The target is NapD, a chaperone from Pseudomonadota. The binding site is a face of its β-sheet, together with nearby loop residues, and the starting minibinder lays two helices across it. Every structure here is computed, and every verdict on binding comes from those models rather than from measurement.

Target sequence: MNISSIIVIPHPERVAAVRARLQTLPGVEVHAVSAEGKMIATIETAGDRETIELFESINLLDGVMSASMVYHQQENDPEAPVSVEVSPPRDATALA

Starting binder: PSLEEKKLRALQRAERWANTLVKELFAGEEEDDGASEELRREVFLRVFNALAEKLMRAVEAEAQ

In silico complex, binder last:
């Protein structure tokens, strides 16, 4: 079983429709929606191929501007992130 | 590692995933009052609990 987490960014006028559509997809759950309409969702599938297909179909949904995979876990490797490290080292140490 | 150690690591992983996801969800938004902080905490707990449940189930399935 593969577990992945994604951020979905819908068009502002399509937030409710996109959320409802996502909740109809097998293995997809929406857990949070920001005031801007960004969504945290999870994808549970049987394997990597199904995960990729579902993720691609989410990106193609009407009203979805983008979807980004944040974390991915395979059943035999409980931590295999898609390398979403957005906290680079500060250059402050170079000022000393 | 024991099953209990794997479960602990899954919870720690759920915490890291939830923290990153919440940061991404609210990226570009200013934290300028307590209502915003309360919302972020509430979202974190919801996301953490969902991830912890899913990751724990994966650990238990692997052990069987």
């Amino acid at each position: 079983m593969n577990i992945s987490s994604i951020i979905v960014i819908p068009h502002p006028e399509r937030v409710a429709a996109v959320r409802a559509r996502l909740q109809t997809l097998p293995g997809v759950e929406v857990h949070a929606v920001s005031a801007e309409g960004k969504m945290i969702a999870t994808i549970e599938t049987a394997g990597d191929r199904e995960t990729i297909e579902l993720f691609e179909s989410i990106n193609l949904l009407d009203g979805v501007m983008s979807a980004s995979m944040v974390y991915h876990q395979q059943e035999n490797d409980p931590e295999a992130p898609v390398s979403v490290e957005v906290s680079p080292p500060r250059d402050a140490t170079a000022l000393a | 590692p024991s099953l209990e150690e794997k479960k602990l690591r899954a919870l720690q992983r759920a915490e890291r995933w939830a923290n990153t996801l919440v940061k991404e969800l609210f990226a570009g938004e200013e934290e300028d009052d307590g209502a915003s902080e309360e919302l972020r905490r509430e979202v974190f707990l919801r996301v953490f609990n969902a991830l912890a449940e899913k990751l724990m189930r994966a650990v238990e399935a692997e052990a069987q």

Substitutions always refer to the binder, and each candidate is built from and compared with the best design so far. At the start, binder Trp17, Leu21 and Leu25 line the sheet from the first helix, while Lys54 and Arg57 meet acidic target residues from the second.

Probably, the combination of p.Leu25Arg, p.Lys54Glu and p.Arg57Glu leaves the binder holding the target much less tightly. No reliable pose emerges. Leu25 had rested against target Ser34, Lys38, Met39 and Ile40. Lys54 had formed salt bridges with target Glu29 and Glu44, and Arg57 with Glu44. Charging a greasy contact while setting acids against acids plausibly explains the loss. The starting design stays.

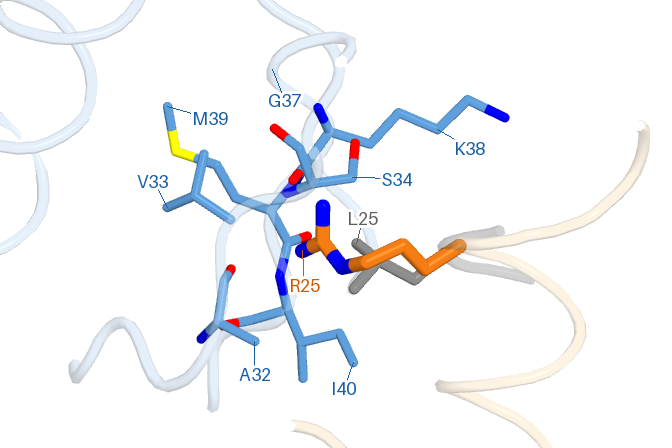
p.Leu25Arg overlaid on the earlier pose near target Ser34, Lys38, Met39 and Ile40, with the old side chain gray, the new one orange and target residues blue. The close-ups each come from a single predicted structure, whose polar contacts are dashed; only those that persist from model to model count as bonds in the text.

It would seem that p.Glu24Leu with p.Leu55Phe leaves predicted affinity higher. In the first helix, Glu24 touched only target Ile7, whereas leucine reaches both Ile7 and Val70, a nonpolar pair that should suit it better than a carboxylate. In the second helix, position 55 trades target Gln73 for Ile3, and binder Arg13 gains a hydrogen bond to Gln73. Both substitutions carry forward.

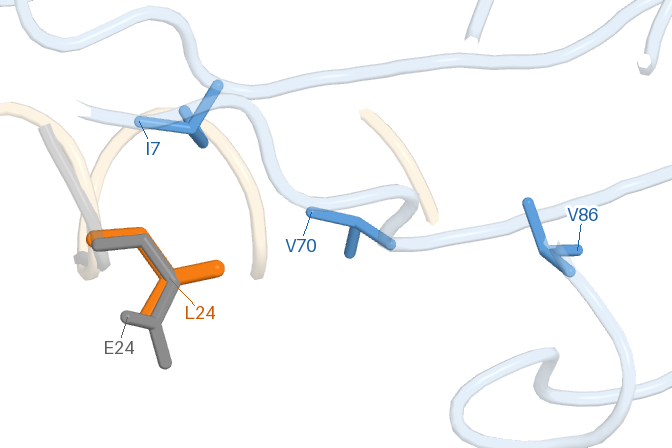
p.Glu24Leu with target Ile7 and Val70.

Entry type: variant. Change: p.Arg13Leu, p.Ser36Ala and p.Ala58Gln. Predicted verdict: stabilizing for binding. Leu13 gives up arginine's hydrogen bond to target Gln73, but Gln58, near the end of the second helix, now supplies one. It also bonds to the backbone of target Met1 and leans on Ile3, where alanine had no lasting contact. Position 36 stays off the target, and binder Trp17 loses touch with target His72. The new polar anchor may outweigh the losses. All three are kept.

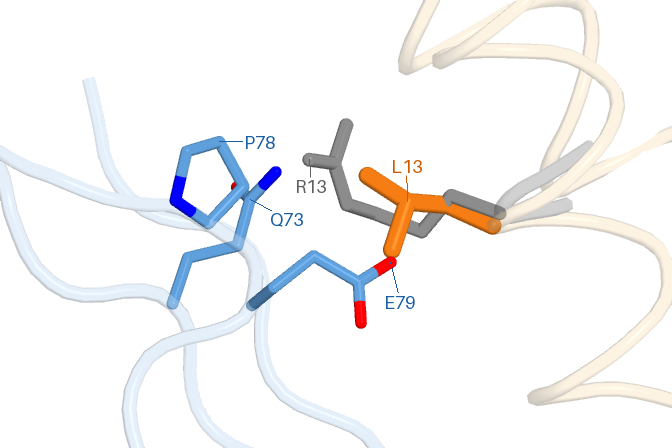
p.Arg13Leu with target Gln73, Pro78 and Glu79.

With p.Arg9Met, p.Val22Met and p.Leu25Met, the modelled binder appears to bind less tightly. Met9 loses a faint contact with target Glu79, and Met22 only grazes Ile40, as valine did. Met25 keeps target Ser34 and Ile40 but exchanges Lys38 and Met39 for Ala32 and Val33. That shift may be a poorer fit, though the contacts single out no cause. None is retained.

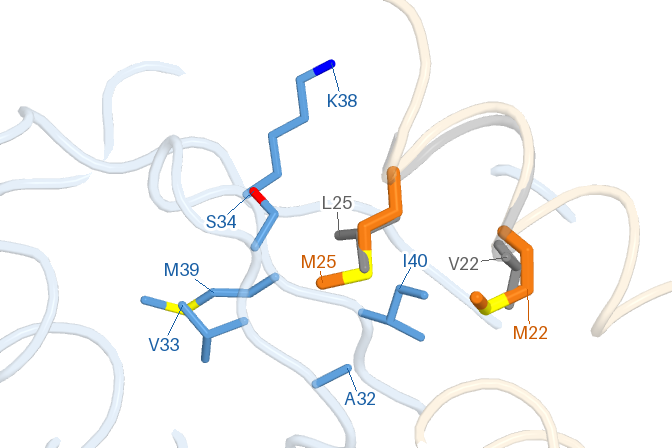
p.Leu25Met and p.Val22Met with target Ala32, Ser34, Lys38, Met39 and Ile40.

According to the structural model, combining p.Thr20Val, p.Leu24Glu and p.Gln58Met decreases binding. Val20 still touches target Tyr71 but lacks threonine's hydroxyl and its hydrogen bond. Glu24 loses target Val70 and a backbone bond to Lys38. Met58 spreads over target Met1, Ile3 and Gln73 to Glu75 without either of glutamine's hydrogen bonds. Wider contact apparently cannot repay these losses, and the candidate is dropped.

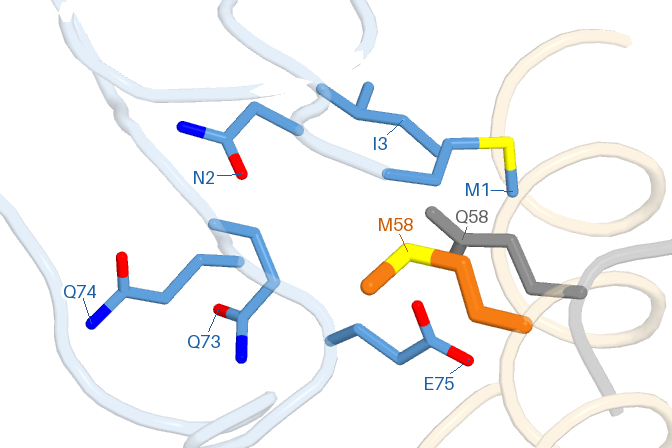
p.Gln58Met with target Met1, Ile3, Gln73, Gln74 and Glu75.

Probably, adding p.Glu15Arg, p.Asn19Arg and p.Glu37Arg leaves the binder gripping more tightly. None of these helical positions has a persistent target contact before or after, so direct contacts do not explain the gain. The binder does become more positive, which might favor an acidic partner such as this one. This becomes the best design so far.

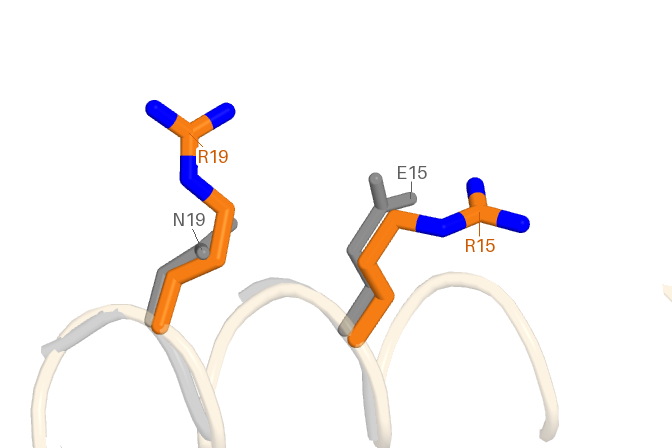
p.Glu15Arg and p.Asn19Arg, with no target residue near enough to draw.

It would seem that p.Leu21Phe, p.Leu24Tyr and p.Glu29Gln leave predicted affinity far lower. The model cannot place the binder with confidence. Leu21 had sat among target Ser5, Ile7, Ile40 and Val70, with Leu24 beside it on Ile7 and Val70. Two aromatic rings may crowd this patch. Neutralizing binder Glu29, a loop residue close to target Glu36, should ease repulsion, but any benefit is hidden. The set is discarded.

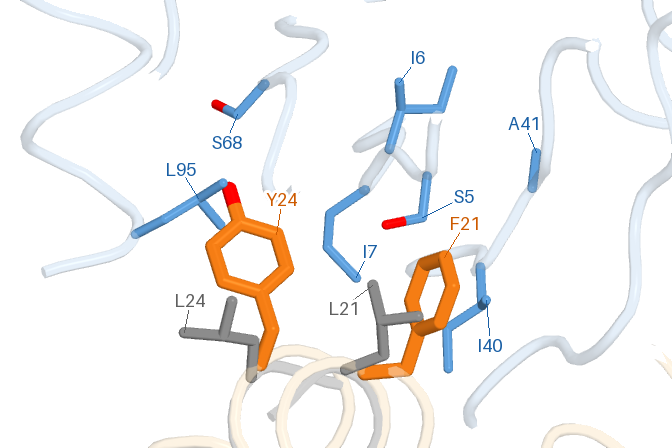
p.Leu24Tyr and p.Leu21Phe overlaid on the earlier pose near target Ser5, Ile7 and Ile40.

Entry type: variant. Change: p.Leu21Phe, p.Leu25Trp and p.Phe55Leu. Predicted verdict: strongly destabilizing for binding. Again there is no dependable pose. Both leucines had touched target Ile40, and enlarging them together could hold the first helix off the sheet. The ring of Phe55, which lay against target Ile3, is also gone. Nothing carries forward.

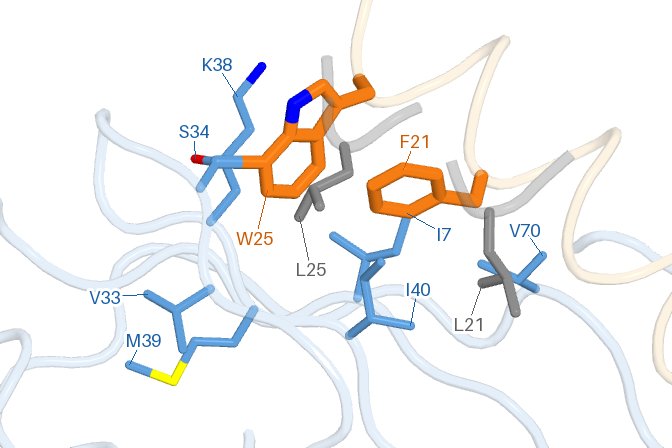
p.Leu25Trp and p.Leu21Phe with target Ile7, Ser34, Met39, Ile40 and Val70.

With p.Arg16His, p.Leu21Tyr and p.Val47His, the modelled binder appears to bind far less tightly. Its placement becomes uncertain. Arg16 had only brushed target Tyr71, but Leu21 and Val47 met Ile40 from opposite helices. Larger, more polar rings seem ill suited to that aliphatic contact. The best design so far stands.

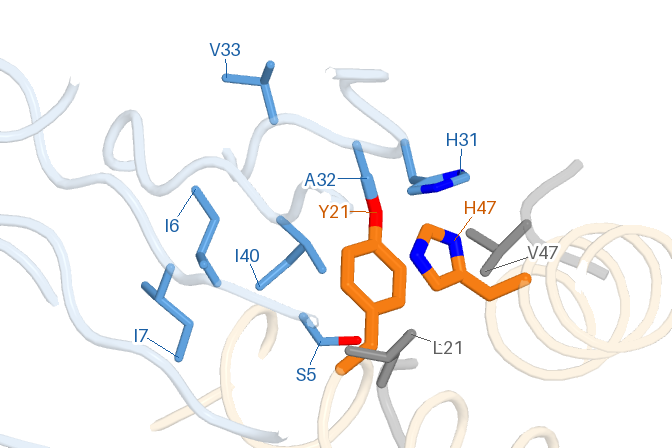
p.Leu21Tyr and p.Val47His with target Ser5, Ile7, Ala32 and Ile40.

According to the structural model, the set p.Arg16Lys, p.Trp17Met and p.Leu51Ile decreases binding. Trp17 had spanned target Ile3 to Ser5 and Tyr71 to Gln73, while methionine merely skims Ser5 and Val70. Positions 16 and 51 remain marginal. The binder shifts, Thr20 loses its bond to target Tyr71, and Leu24 leaves Val70. Losing the broad indole surface is the likeliest cause, and the set is not kept.

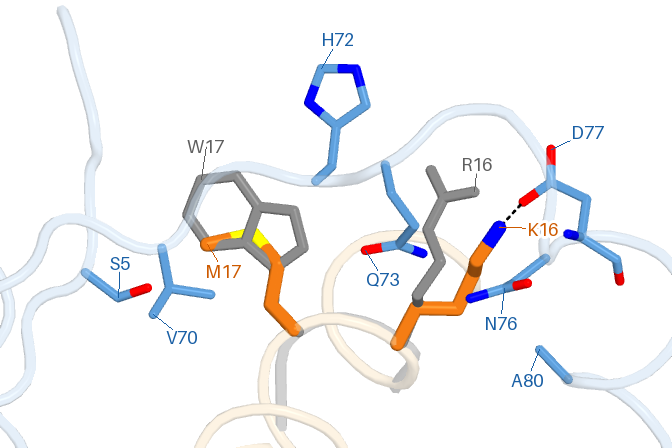
p.Trp17Met and p.Arg16Lys near target Ser5, Val70, His72 and Ala80, with the old binder overlaid on the new pose.

Probably, introducing p.Trp17Pro, p.Leu24Asn and p.Glu29Ala leaves the binder holding on much less tightly. Of tryptophan's partners, Pro17 retains only target Tyr71, and proline tends to disrupt a helix. Polar Asn24 keeps target Ile7 but loses Val70, Ala29 hardly reaches Glu36, and binder Thr20 again loses its hydrogen bond. The first helix seems to have surrendered much of its hold. The candidate is set aside.

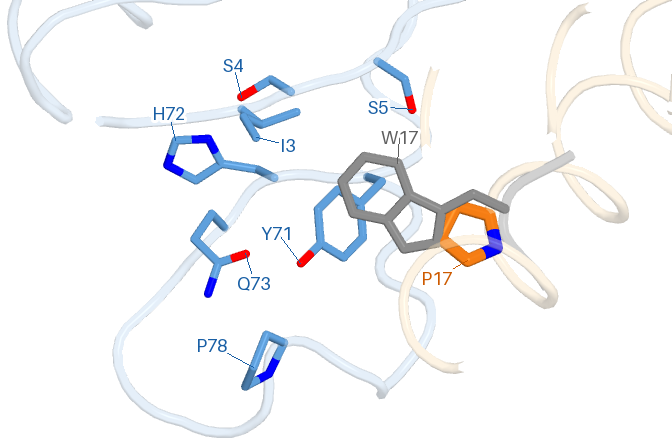
p.Trp17Pro with target Ile3, Ser5, Tyr71, His72 and Gln73.

It would seem that p.Val22Ala, p.Leu25Tyr and p.Ala50Pro leave predicted affinity much lower. No trustworthy complex is modelled. Val22 had been peripheral to target Ile40. Tyrosine brings a hydroxyl to Leu25's site by target Met39 and Ile40, and proline may bend the second helix where Ala50 met target His31. Either could be responsible, and all three are dropped.

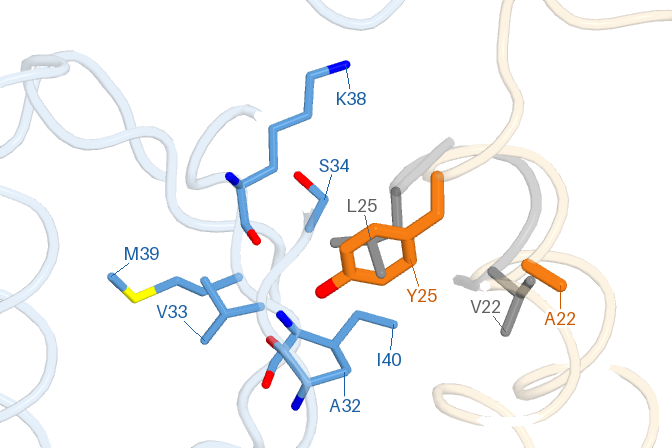
p.Leu25Tyr and p.Val22Ala overlaid on the earlier pose near target Ser34, Lys38, Met39 and Ile40.

Entry type: variant. Change: p.Thr20Ile and p.Leu25Glu. Predicted verdict: strongly destabilizing for binding. The binder finds no convincing position. Isoleucine cannot reproduce Thr20's hydrogen bond to target Tyr71, and glutamate at 25 would probably pay to shed water against Met39 and Ile40, despite the nearby Lys38. Neither is retained.

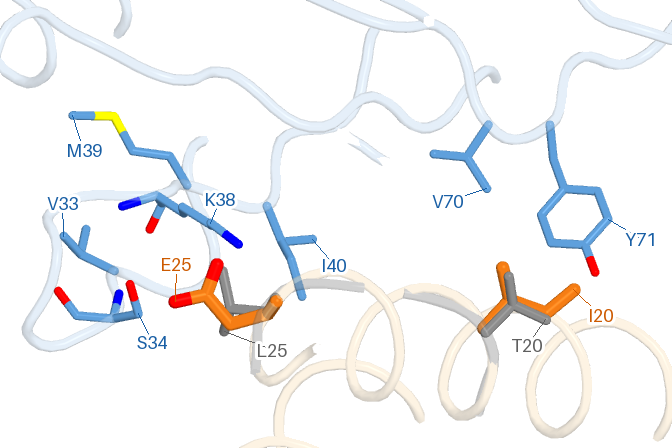
p.Leu25Glu and p.Thr20Ile overlaid on the earlier pose near target Lys38, Met39, Ile40 and Tyr71.

With p.Ala27Tyr, p.Val43Asn and p.Phe55Met, the modelled binder appears to bind much less tightly. In the loop, Tyr27 loses Ala27's backbone hydrogen bond to target Lys38. Asn43 engages target Ala32 more than valine did, but Met55 scarcely reaches Ile3. The pose moves: binder Trp17 gains hydrogen bonds to target Ser5 and the Val70 backbone yet leaves Tyr71 and Gln73, and Thr20 loses its bond. Loosening both ends of the interface may outweigh the new bonds. The best design so far is unchanged.

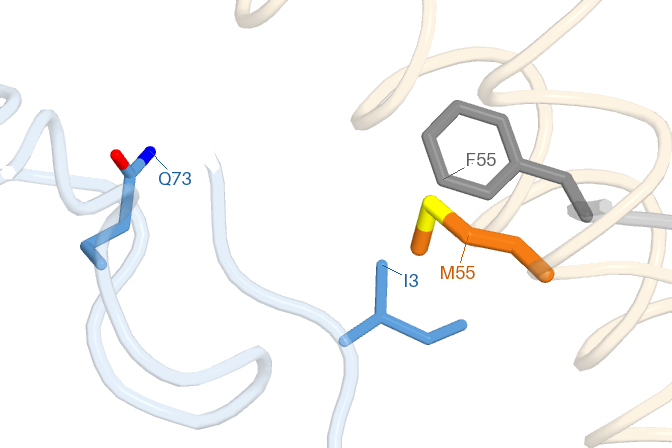
p.Phe55Met with target Ile3 and Gln73.

According to the structural model, p.Glu29Tyr with p.Gln58Val decreases binding. Tyr29 removes the like-charge pairing with target Glu36 but makes no stable contact of its own. Val58 touches target Glu75, giving up Ile3 and the hydrogen bonds to Met1 and Gln73. That lost anchor probably costs more than any relief from repulsion returns. The pair is not kept.

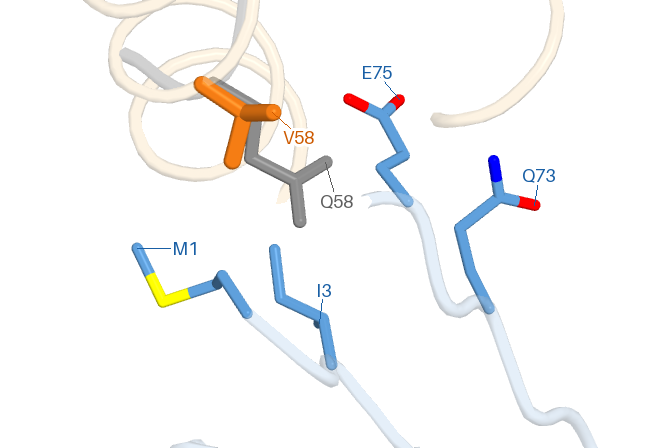
p.Gln58Val with target Met1, Ile3, Gln73 and Glu75.

Probably, combining p.Arg16Lys, p.Leu25Phe and p.Arg46Gln leaves the binder holding about as tightly. In a shifted pose, Phe25 keeps all of leucine's partners and adds target Ala32 and Val33. Lys16 settles against target Tyr71 and Pro89, while position 46 still only brushes His31. Position 25 can apparently take a nonpolar ring in this setting, but the extra contact brings no net gain, so the best design so far stays.

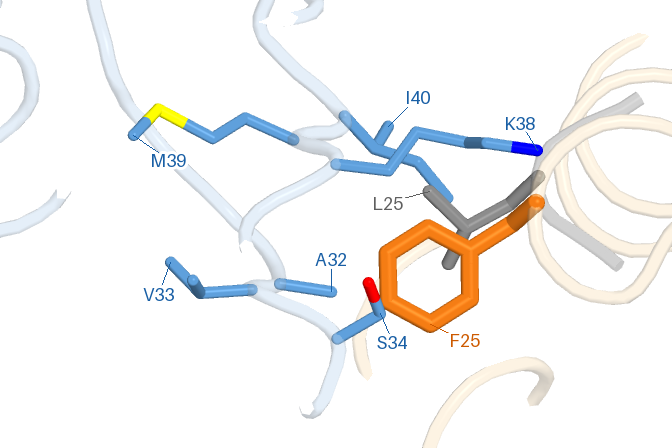
p.Leu25Phe with target Ala32, Val33, Ser34, Lys38, Met39 and Ile40.

It would seem that p.Thr20Ile, p.Ala50Tyr and p.Gln58Ile leave predicted affinity far lower. Ile20 loses target Tyr71 and just grazes Val70, and Ile58 touches Met1 without glutamine's hydrogen bonds. Tyr50 keeps target His31 and adds a hydrogen bond to Thr42, but its bulk may help displace the binder. In the new pose, binder Trp17 leaves target Ile3 and Ser4, and Lys54 loses its salt bridge to target Glu29. These substitutions are discarded.

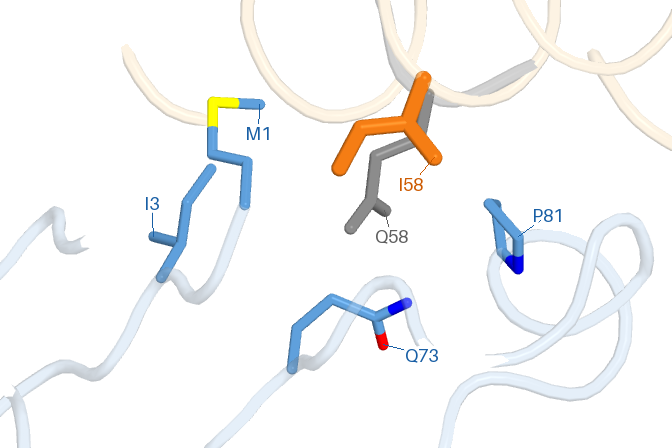
p.Gln58Ile near target Met1, Ile3 and Gln73, with the old binder overlaid on the new pose.

The best design overall carries p.Arg13Leu, p.Glu15Arg, p.Asn19Arg, p.Glu24Leu, p.Ser36Ala, p.Glu37Arg, p.Leu55Phe and p.Ala58Gln. It is predicted to bind far better than the starting design, with a confidently modelled interface.

Final binder: PSLEEKKLRALQLARRWARTLVKLLFAGEEEDDGAARELRREVFLRVFNALAEKFMRQVEAEAQ

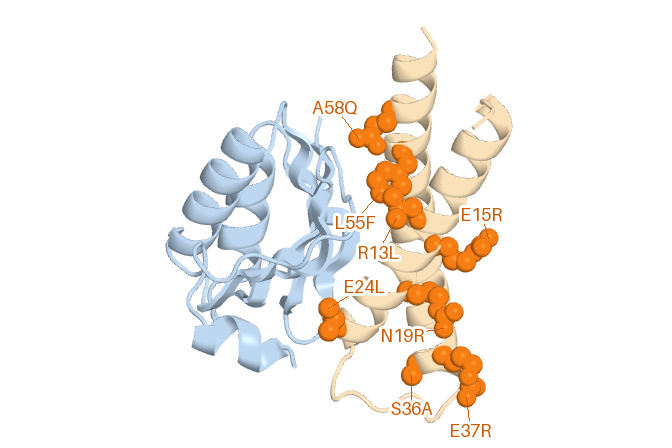
The whole final complex, with the target pale blue, the binder pale orange and side chains that differ from the start as orange spheres.

Because substitutions came in groups, the preferences of single positions are inferences. The predictions favor a nonpolar core on the target's sheet: binder Trp17 across the strands bearing target Ile3 and Tyr71, leucines at 21 and 24 over Ile7 and Val70, Leu25 and Val47 against Ile40, and Phe55 on Ile3. Phenylalanine also looks tolerable at 25.

Around that core, the predictions favor polar anchors: binder Thr20 bonded to target Tyr71, Gln58 to Met1 and Gln73, and the Ala27 backbone to Lys38. They also favor basic residues at 54 and 57 facing the acidic patch of target Glu29 and Glu44, a small residue at 50, and arginines outside the contact at 15, 19 and 37. They argue against aromatic rings at 21, charged or polar groups at 24 and 25, a smaller residue at 17, proline within either helix, and nonpolar replacements for the hydrogen-bonding side chains at 20 and 58.